The target is glutaredoxin from Cyanophyceae.

Target sequence: MKITVVKKMKADGTLCRKSANVIDDLNRLGLVDQIDEFVVAEEHEPTSQGIALALKHNVDAAPFFIVEEGDSTRVYTTYFLFLKEIFNQEVSEDDEIAEIMAQNPDLSFI

Starting binder: GKSIKEMIREAKFYPEEYSKTDFEQFSKRASIILKNRYEKKLKDPNLSKEQRRHTLYLIDRLMKRIEELEKIEELKKNQ

Folding the sequences together gives this model.
Amino acid sequence: MKITVVKKMKADGTLCRKSANVIDDLNRLGLVDQIDEFVVAEEHEPTSQGIALALKHNVDAAPFFIVEEGDSTRVYTTYFLFLKEIFNQEVSEDDEIAEIMAQNPDLSFI
Amino acid sequence: GKSIKEMIREAKFYPEEYSKTDFEQFSKRASIILKNRYEKKLKDPNLSKEQRRHTLYLIDRLMKRIEELEKIEELKKNQ
């Protein structure tokens, strides 16, 4: 099983906050060593490897997670689902719902 | 009154109507929690027709996601 994390970098060379928060959380959980590859998507560089992966997998947000197992590939754009399915982590229901709502503005239709 | 399933059948949603939401990234538990919230929202007498239709669409898609995940769980149990 090969796990790739695509993280987004701003033009000033710093990680976008969501990408930084995910990396910090993986460190706190002791899971960084189980990530095979970290790939950077540079916002202003369309030829960056992370942008190429986003285009390949039809993903329009970062961070996202690519899990390859045998001949199958799974792509996660929701961090807490990735944690639950790949690492069997117990995840707060409130945290998972908050992530879902933030990523899908149509769910908050008013 | 009509059941939620009847209301969904009568709505006859268009295929592209709410294509922005990525239901494939929802766990079963998250889908159940959200479905229950939207079912409660249908009881709000102040919903507009459009808000009611949107809410019914979300319930329909969340029910379909839950059913899909239950099928996957059943297949894994039989393997």

All structures and binding outcomes here come from computation, not from measurement.

## Trial 1

If S27W/E50Y is made in the starting binder, our first template, it is predicted to bind far worse. No reliable pose emerges. In the template, binder loop residue Ser27 hydrogen-bonds to target Lys84 and Glu96, while Glu50 in helix 3 has no lasting contact. A bulky indole probably cannot replace that small hydroxyl, though neither substitution is tested alone.

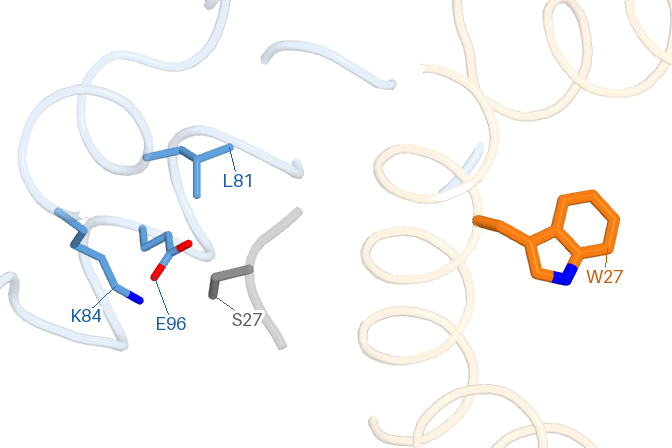
S27W is laid onto the template pose near target Leu81, Lys84 and Glu96, with the old side chain gray, the new one orange and the target blue. Only one of the repeated predictions is pictured each time, with dashes for its possible hydrogen bonds; the text goes by what most predictions agree on, which may be fewer bonds.

## Trial 2

As a result of E24F/R29S/Y38M/H54I, predicted affinity roughly holds, and the template stays. Binder Ser29, in helix 2, still touches target Glu93 but loses arginine's salt bridge. Met38 and Ile54 give up hydrogen bonds to the target backbone and lie against its Ile110 and Phe109, respectively. Binder Phe24 only grazes the surface. Nonpolar contact may offset the lost polar bonds.

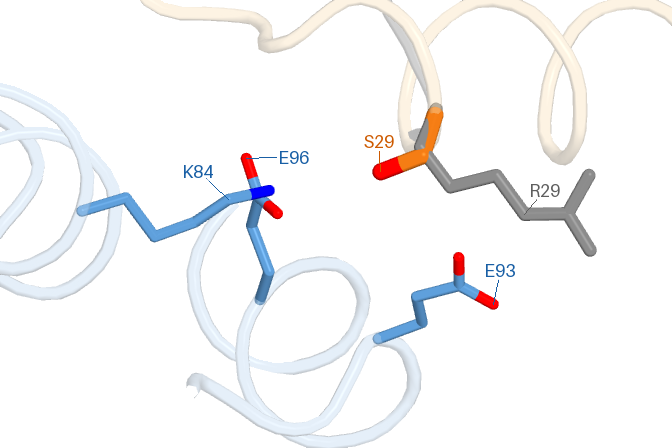
R29S is shown with target Lys84, Glu93 and Glu96.

## Trial 3

On this prediction, K20I/E24G/R29N/H54V would make binding much weaker, and the pose shifts. Binder positions 20 and 24 remain marginal. Asn29 hardly reaches target Glu93, and Val54 loses histidine's contacts with target Asp106 and Phe109. Since isoleucine kept the Phe109 contact, valine may simply be too short.

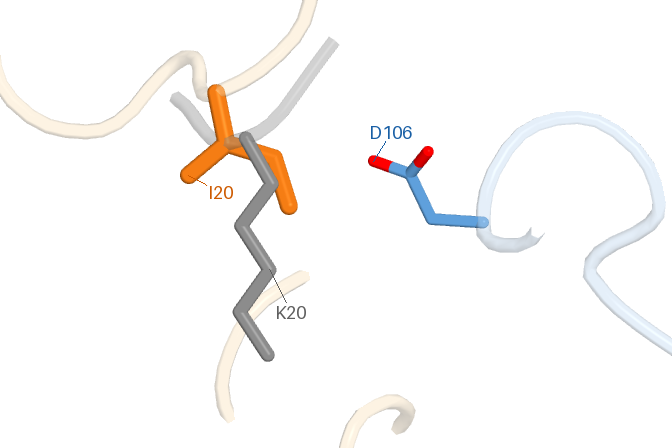
K20I is shown beside target Asp106.

## Trial 4

Incorporating Q25V/S27H is expected to reduce affinity sharply, leaving no dependable pose. In the template's loop, Gln25 hydrogen-bonds to the backbone of target Val75, Thr77 and Thr78 and rests against Tyr76. Valine has no side-chain amide to make those bonds, and histidine may crowd the space Ser27 occupies. Either could account for the loss.

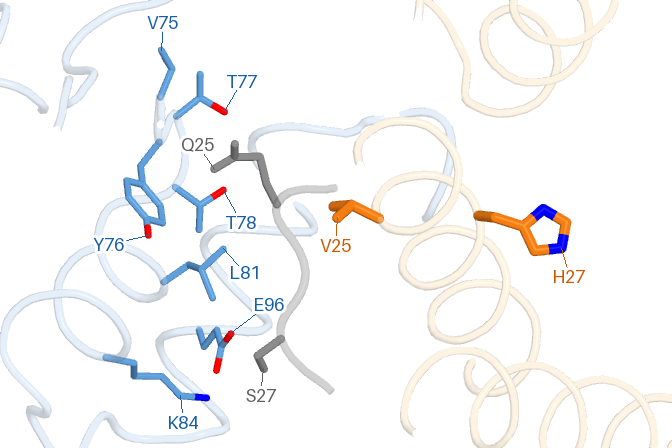
Q25V/S27H is laid onto the template pose near target Val75 through Thr78, Lys84 and Glu96.

## Trial 5

If Q25M/F26M/R29H/R37H is made, the model has the binder binding far worse, with no settled placement. Methionine offers glutamine's reach without its hydrogen bonding, making binder position 25 a likely cause. However, the binder also replaces Phe26, which covers target Ile100 and Leu107, the salt-bridging Arg29, and Arg37, which brushes target Ile97.

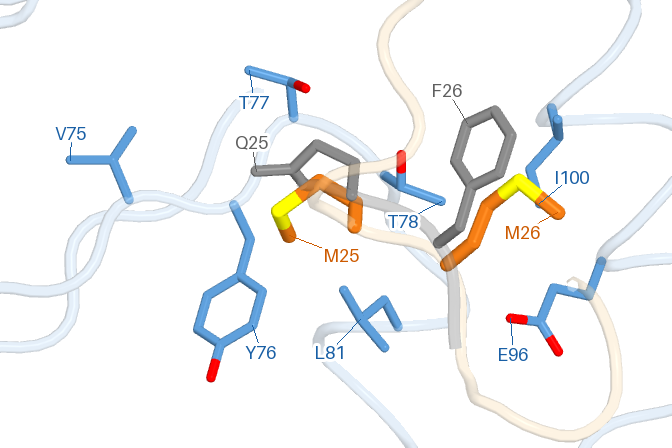
Q25M/F26M is laid onto the template pose near target Val75 through Thr78 and Ile100.

## Trial 6

As a result of T21S/E50Q, computed affinity decreases steeply, and the pose becomes uncertain. Binder loop residue Thr21 sits against target Asn104 and Leu107, whereas Glu50 has no steady partner. Threonine's methyl group may matter, but the contacts do not readily explain so large an effect from such conservative substitutions.

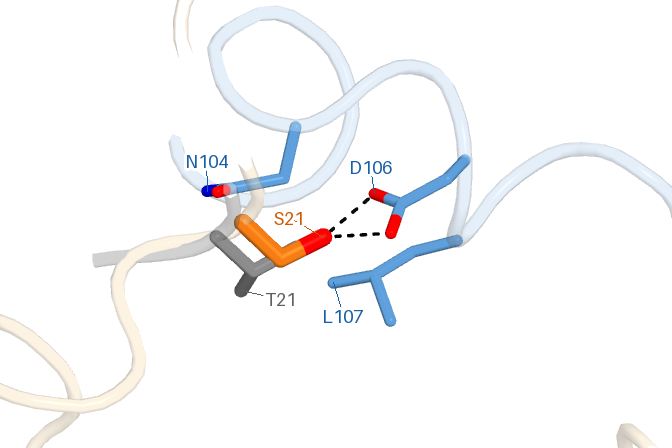
T21S is shown with target Asn104, Asp106 and Leu107.

## Trial 7

On this prediction, K20R/R29Q would leave binding essentially no different, so the template is kept. Binder Arg20 settles against target Asp106, which lysine only skimmed. Gln29 replaces the salt bridge to target Glu93 with a hydrogen bond, suggesting that binder position 29 does not need a positive charge.

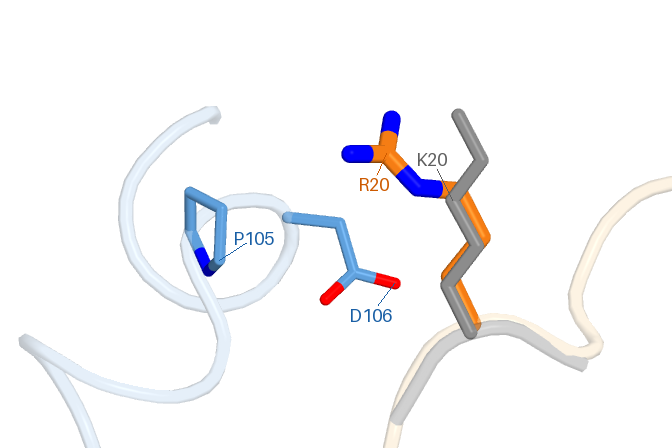
K20R is shown with target Pro105 and Asp106.

## Trial 8

Incorporating R29L/A30V/R37H/Y38I is predicted to reduce affinity greatly, and no trustworthy pose is found. All four substitutions lie in binder helix 2. Ala30 sits against target Glu96, where valine may not fit, and isoleucine cannot reproduce the hydrogen bond from binder Tyr38 to the target's Leu107 backbone. Both new side chains are also beta-branched, which helices tend to disfavor.

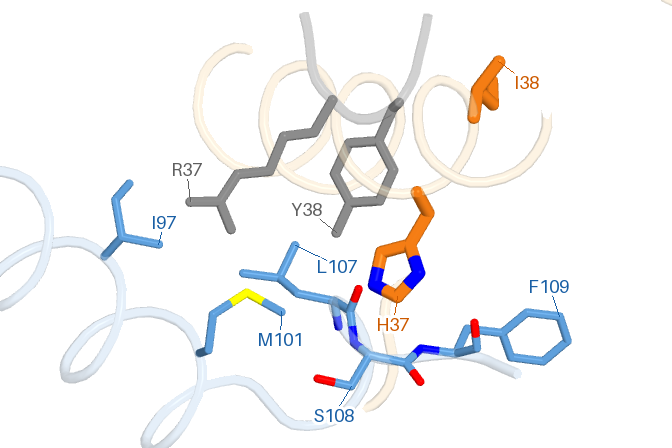
R37H/Y38I is laid onto the template pose near target Ile97, Met101, Leu107 and Phe109.

## Trial 9

If T21K/A30H is made, the binder is expected to bind far worse, and it cannot be placed with confidence. Lysine puts a long, charged chain where binder Thr21 meets target Leu107. Histidine puts a ring where binder Ala30 meets target Glu96. Crowding at either site is plausible.

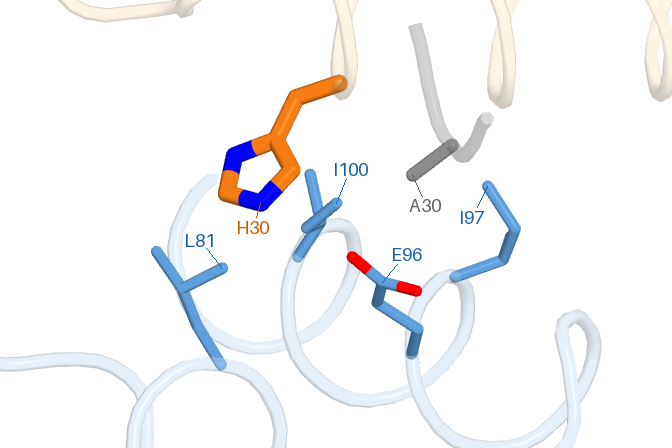
A30H is shown with target Leu81, Glu96, Ile97 and Ile100.

## Trial 10

As a result of Q25M/R29M/A30N/E50W, modelled affinity decreases greatly, and the binder docks differently. Its Met25 and Met29 have no stable partners. Asn30 moves to target Met101, Leu107 and Phe109, while binder Trp50 lies on the target strand from Arg74 to Tyr76. These new contacts apparently cannot make up for the original arrangement.

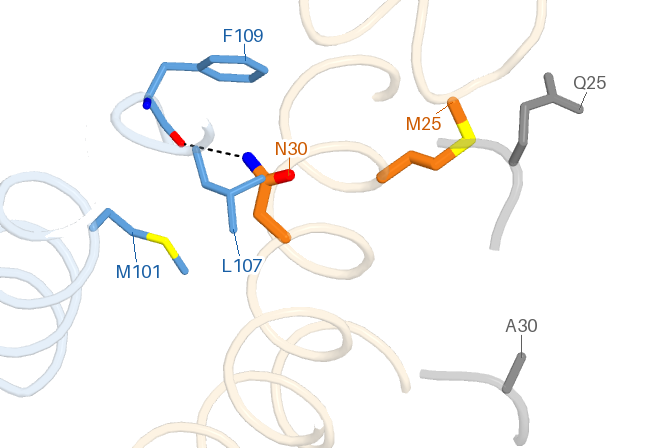
A30N/Q25M is shown with the old binder laid onto the new pose, near target Met101, Leu107 and Phe109.

## Trial 11

On this prediction, T21I/Y38F/H54Y/K77N would make binding stronger, and this variant becomes the template. Binder Ile21 keeps threonine's contacts with target Asn104 and Leu107, using a greasier branched side chain. Phe38 trades a backbone hydrogen bond for packing against target Leu107 and Ile110. Binder Tyr54, like histidine, bonds to target Asp106 and meets Phe109, while Asn77 stays off the interface. Better coverage of the target's hydrophobic C-terminal end is a reasonable explanation, although no substitution is isolated.

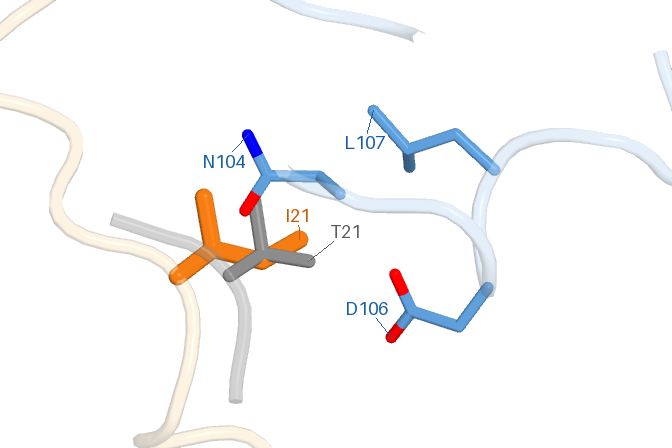
T21I is shown with target Asn104, Asp106 and Leu107.

## Trial 12

Incorporating F26L/A30F/I33F/F38I into the new template is computed to reduce affinity drastically, with no credible pose. Binder Ala30 and Ile33 already meet the target helix carrying Glu93, Glu96 and Ile97, so two added rings may overfill that space. Meanwhile, binder positions 26 and 38 lose the rings that cover target Ile100, Leu107 and Ile110.

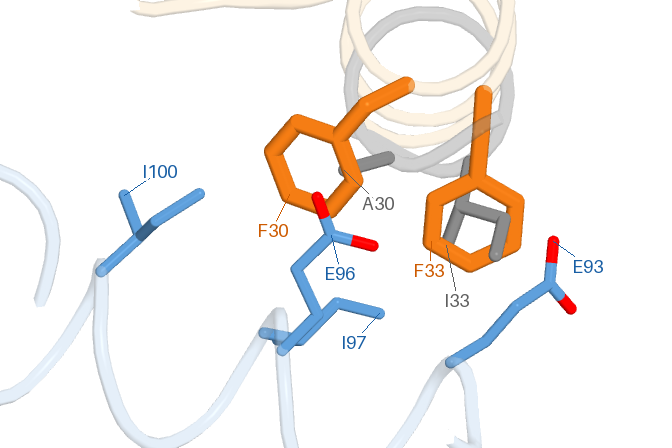
A30F/I33F is shown with target Glu93, Glu96, Ile97 and Ile100.

## Trial 13

If K20M/F26M/R29Q/L58Q is made, the binder is predicted to bind about equally well, and the template is unchanged. Its Met26 and Gln29 preserve contact with target Ile100 and Glu93, respectively, and Met20 grazes target Asn104. Binder Gln58 loses leucine's packing against target Leu107 and Phe109, perhaps offset by new hydrogen bonds from binder Ser19 to target Asp106. Tolerance of F26M here strengthens the suspicion of Q25M in trial 5.

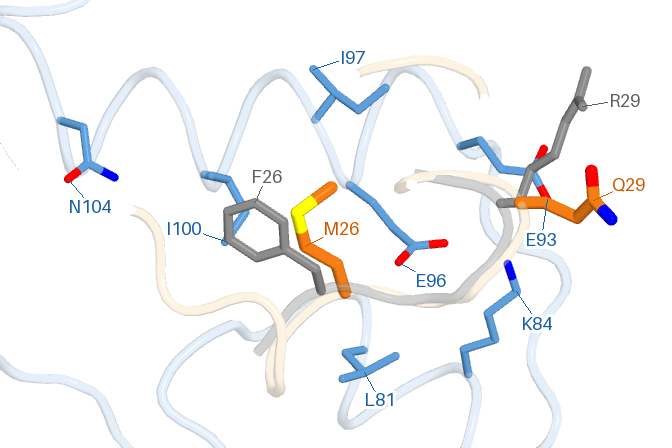
R29Q/F26M is shown with target Lys84, Glu93, Glu96 and Ile100.

## Trial 14

As a result of Q25Y/R29Q/L34Y/Y54V, expected affinity decreases heavily, and no reliable pose remains. R29Q has been tolerated twice, so the others are likelier causes. The binder loses the Gln25 amide, enlarges Leu34 where it meets target Ile97 and Ile100, and removes the Tyr54 ring from target Phe109.

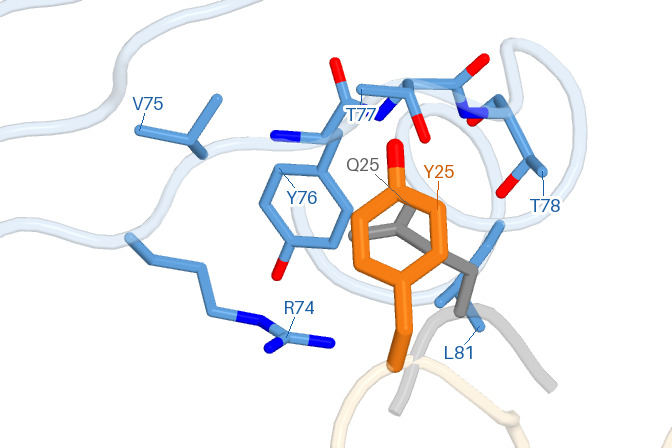
Q25Y is laid onto the template pose near target Arg74 through Thr78.

## Trial 15

On this prediction, Q25E/L58Q would make binding far weaker, with the pose unresolved. L58Q was tolerated in trial 13, which points toward binder position 25. Glutamate has glutamine's shape, but it is charged and cannot donate hydrogen bonds to backbone carbonyls. The target's Val75 to Thr78 segment therefore seems to need the amide itself.

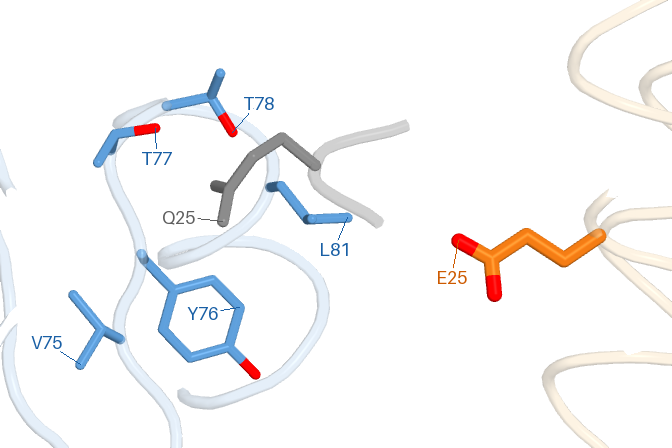
Q25E is laid onto the template pose near target Val75 through Thr78.

## Trial 16

Incorporating K20Y/R29S is predicted to boost affinity, and both substitutions enter the template. Binder Ser29 hydrogen-bonds to target Lys84, whereas arginine lay against target Glu93. Binder Tyr20 only brushes target Asn104, where lysine had no lasting contact. Replacing a positive charge near Lys84 with a hydroxyl may help. Yet R29S brought neither this bond nor a net gain in trial 2, so any benefit seems to depend on context.

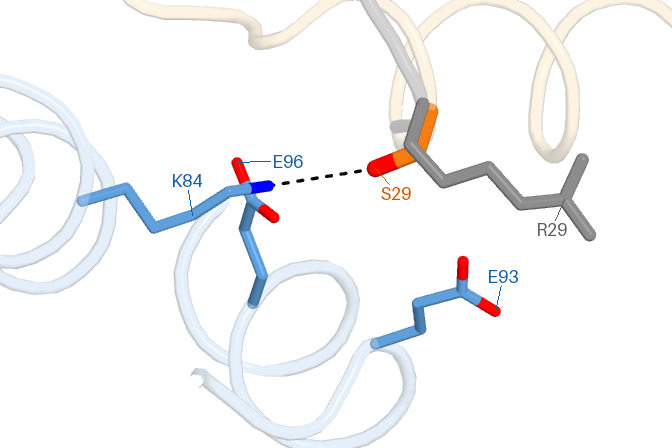
R29S is shown with target Lys84, Glu93 and Glu96.

## Trial 17

If E24S/F38Y/Y54H/E70D is made, the binder is modelled to bind worse, so the template stands. Its Tyr38 and His54 restore hydrogen bonds to the backbone of target Leu107 and Asp106. However, binder Ser24 loses the backbone bond that Glu24 makes to target Arg74, and binder Leu34 and Gln51 lose contact with target Ile100 and Phe109. Binder Asp70 stays clear of the target. Added hydrogen bonds need not outweigh losses elsewhere.

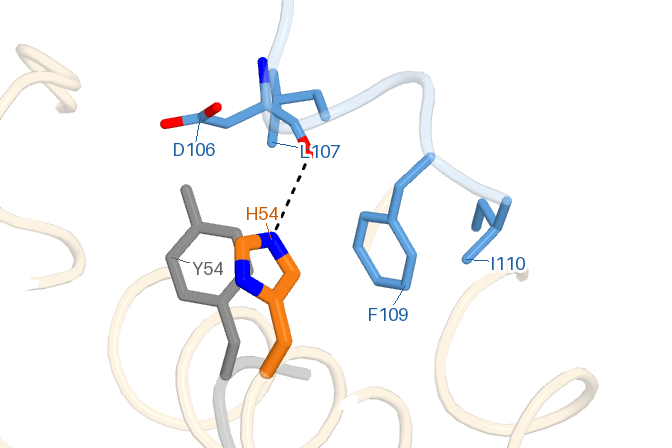
Y54H is shown with target Asp106, Leu107, Phe109 and Ile110.

## What the predictions favor

The best design comes from trial 16 and carries K20Y/T21I/R29S/Y38F/H54Y/K77N. It is predicted to bind far better than the starting binder, with a confidently modelled interface.

Final binder: GKSIKEMIREAKFYPEEYSYIDFEQFSKSASIILKNRFEKKLKDPNLSKEQRRYTLYLIDRLMKRIEELEKIEELKNNQ

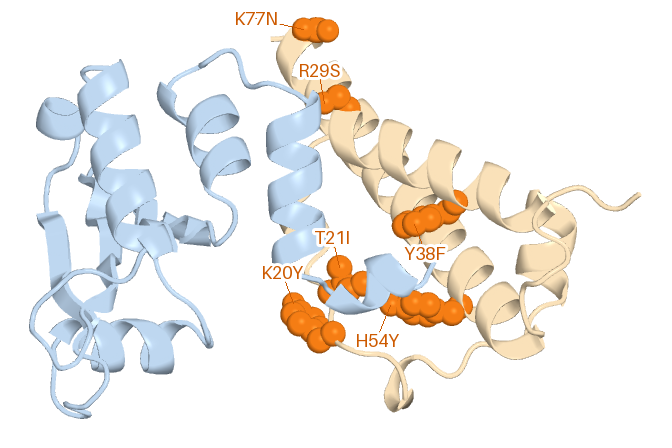
The final complex shows the target in pale blue, the binder in pale orange and the side chains that differ from the start as orange spheres.

The predictions favor a precise polar loop in the binder. Gln25 supplies an amide to the target backbone at Val75, Thr77 and Thr78, and every variant replacing it fares far worse, though always alongside other substitutions. Binder Ser27 offers a small hydroxyl to target Lys84 and Glu96. Position 29 is more permissive, with serine able to reach that same lysine.

Beside this loop, they favor snug nonpolar packing. Binder Ala30, Ile33, Leu34 and Phe26 fit the target helix from Glu93 to Ile100, with methionine tolerated at 26. Branched Ile21 and aromatic Phe38 and Tyr54 cover target Leu107, Phe109 and Ile110.

The models argue against replacing binder Gln25, enlarging positions 27 or 30, or putting serine or lysine at 21, isoleucine at 38 or valine at 54. Each warning is an inference from substitutions made in combination.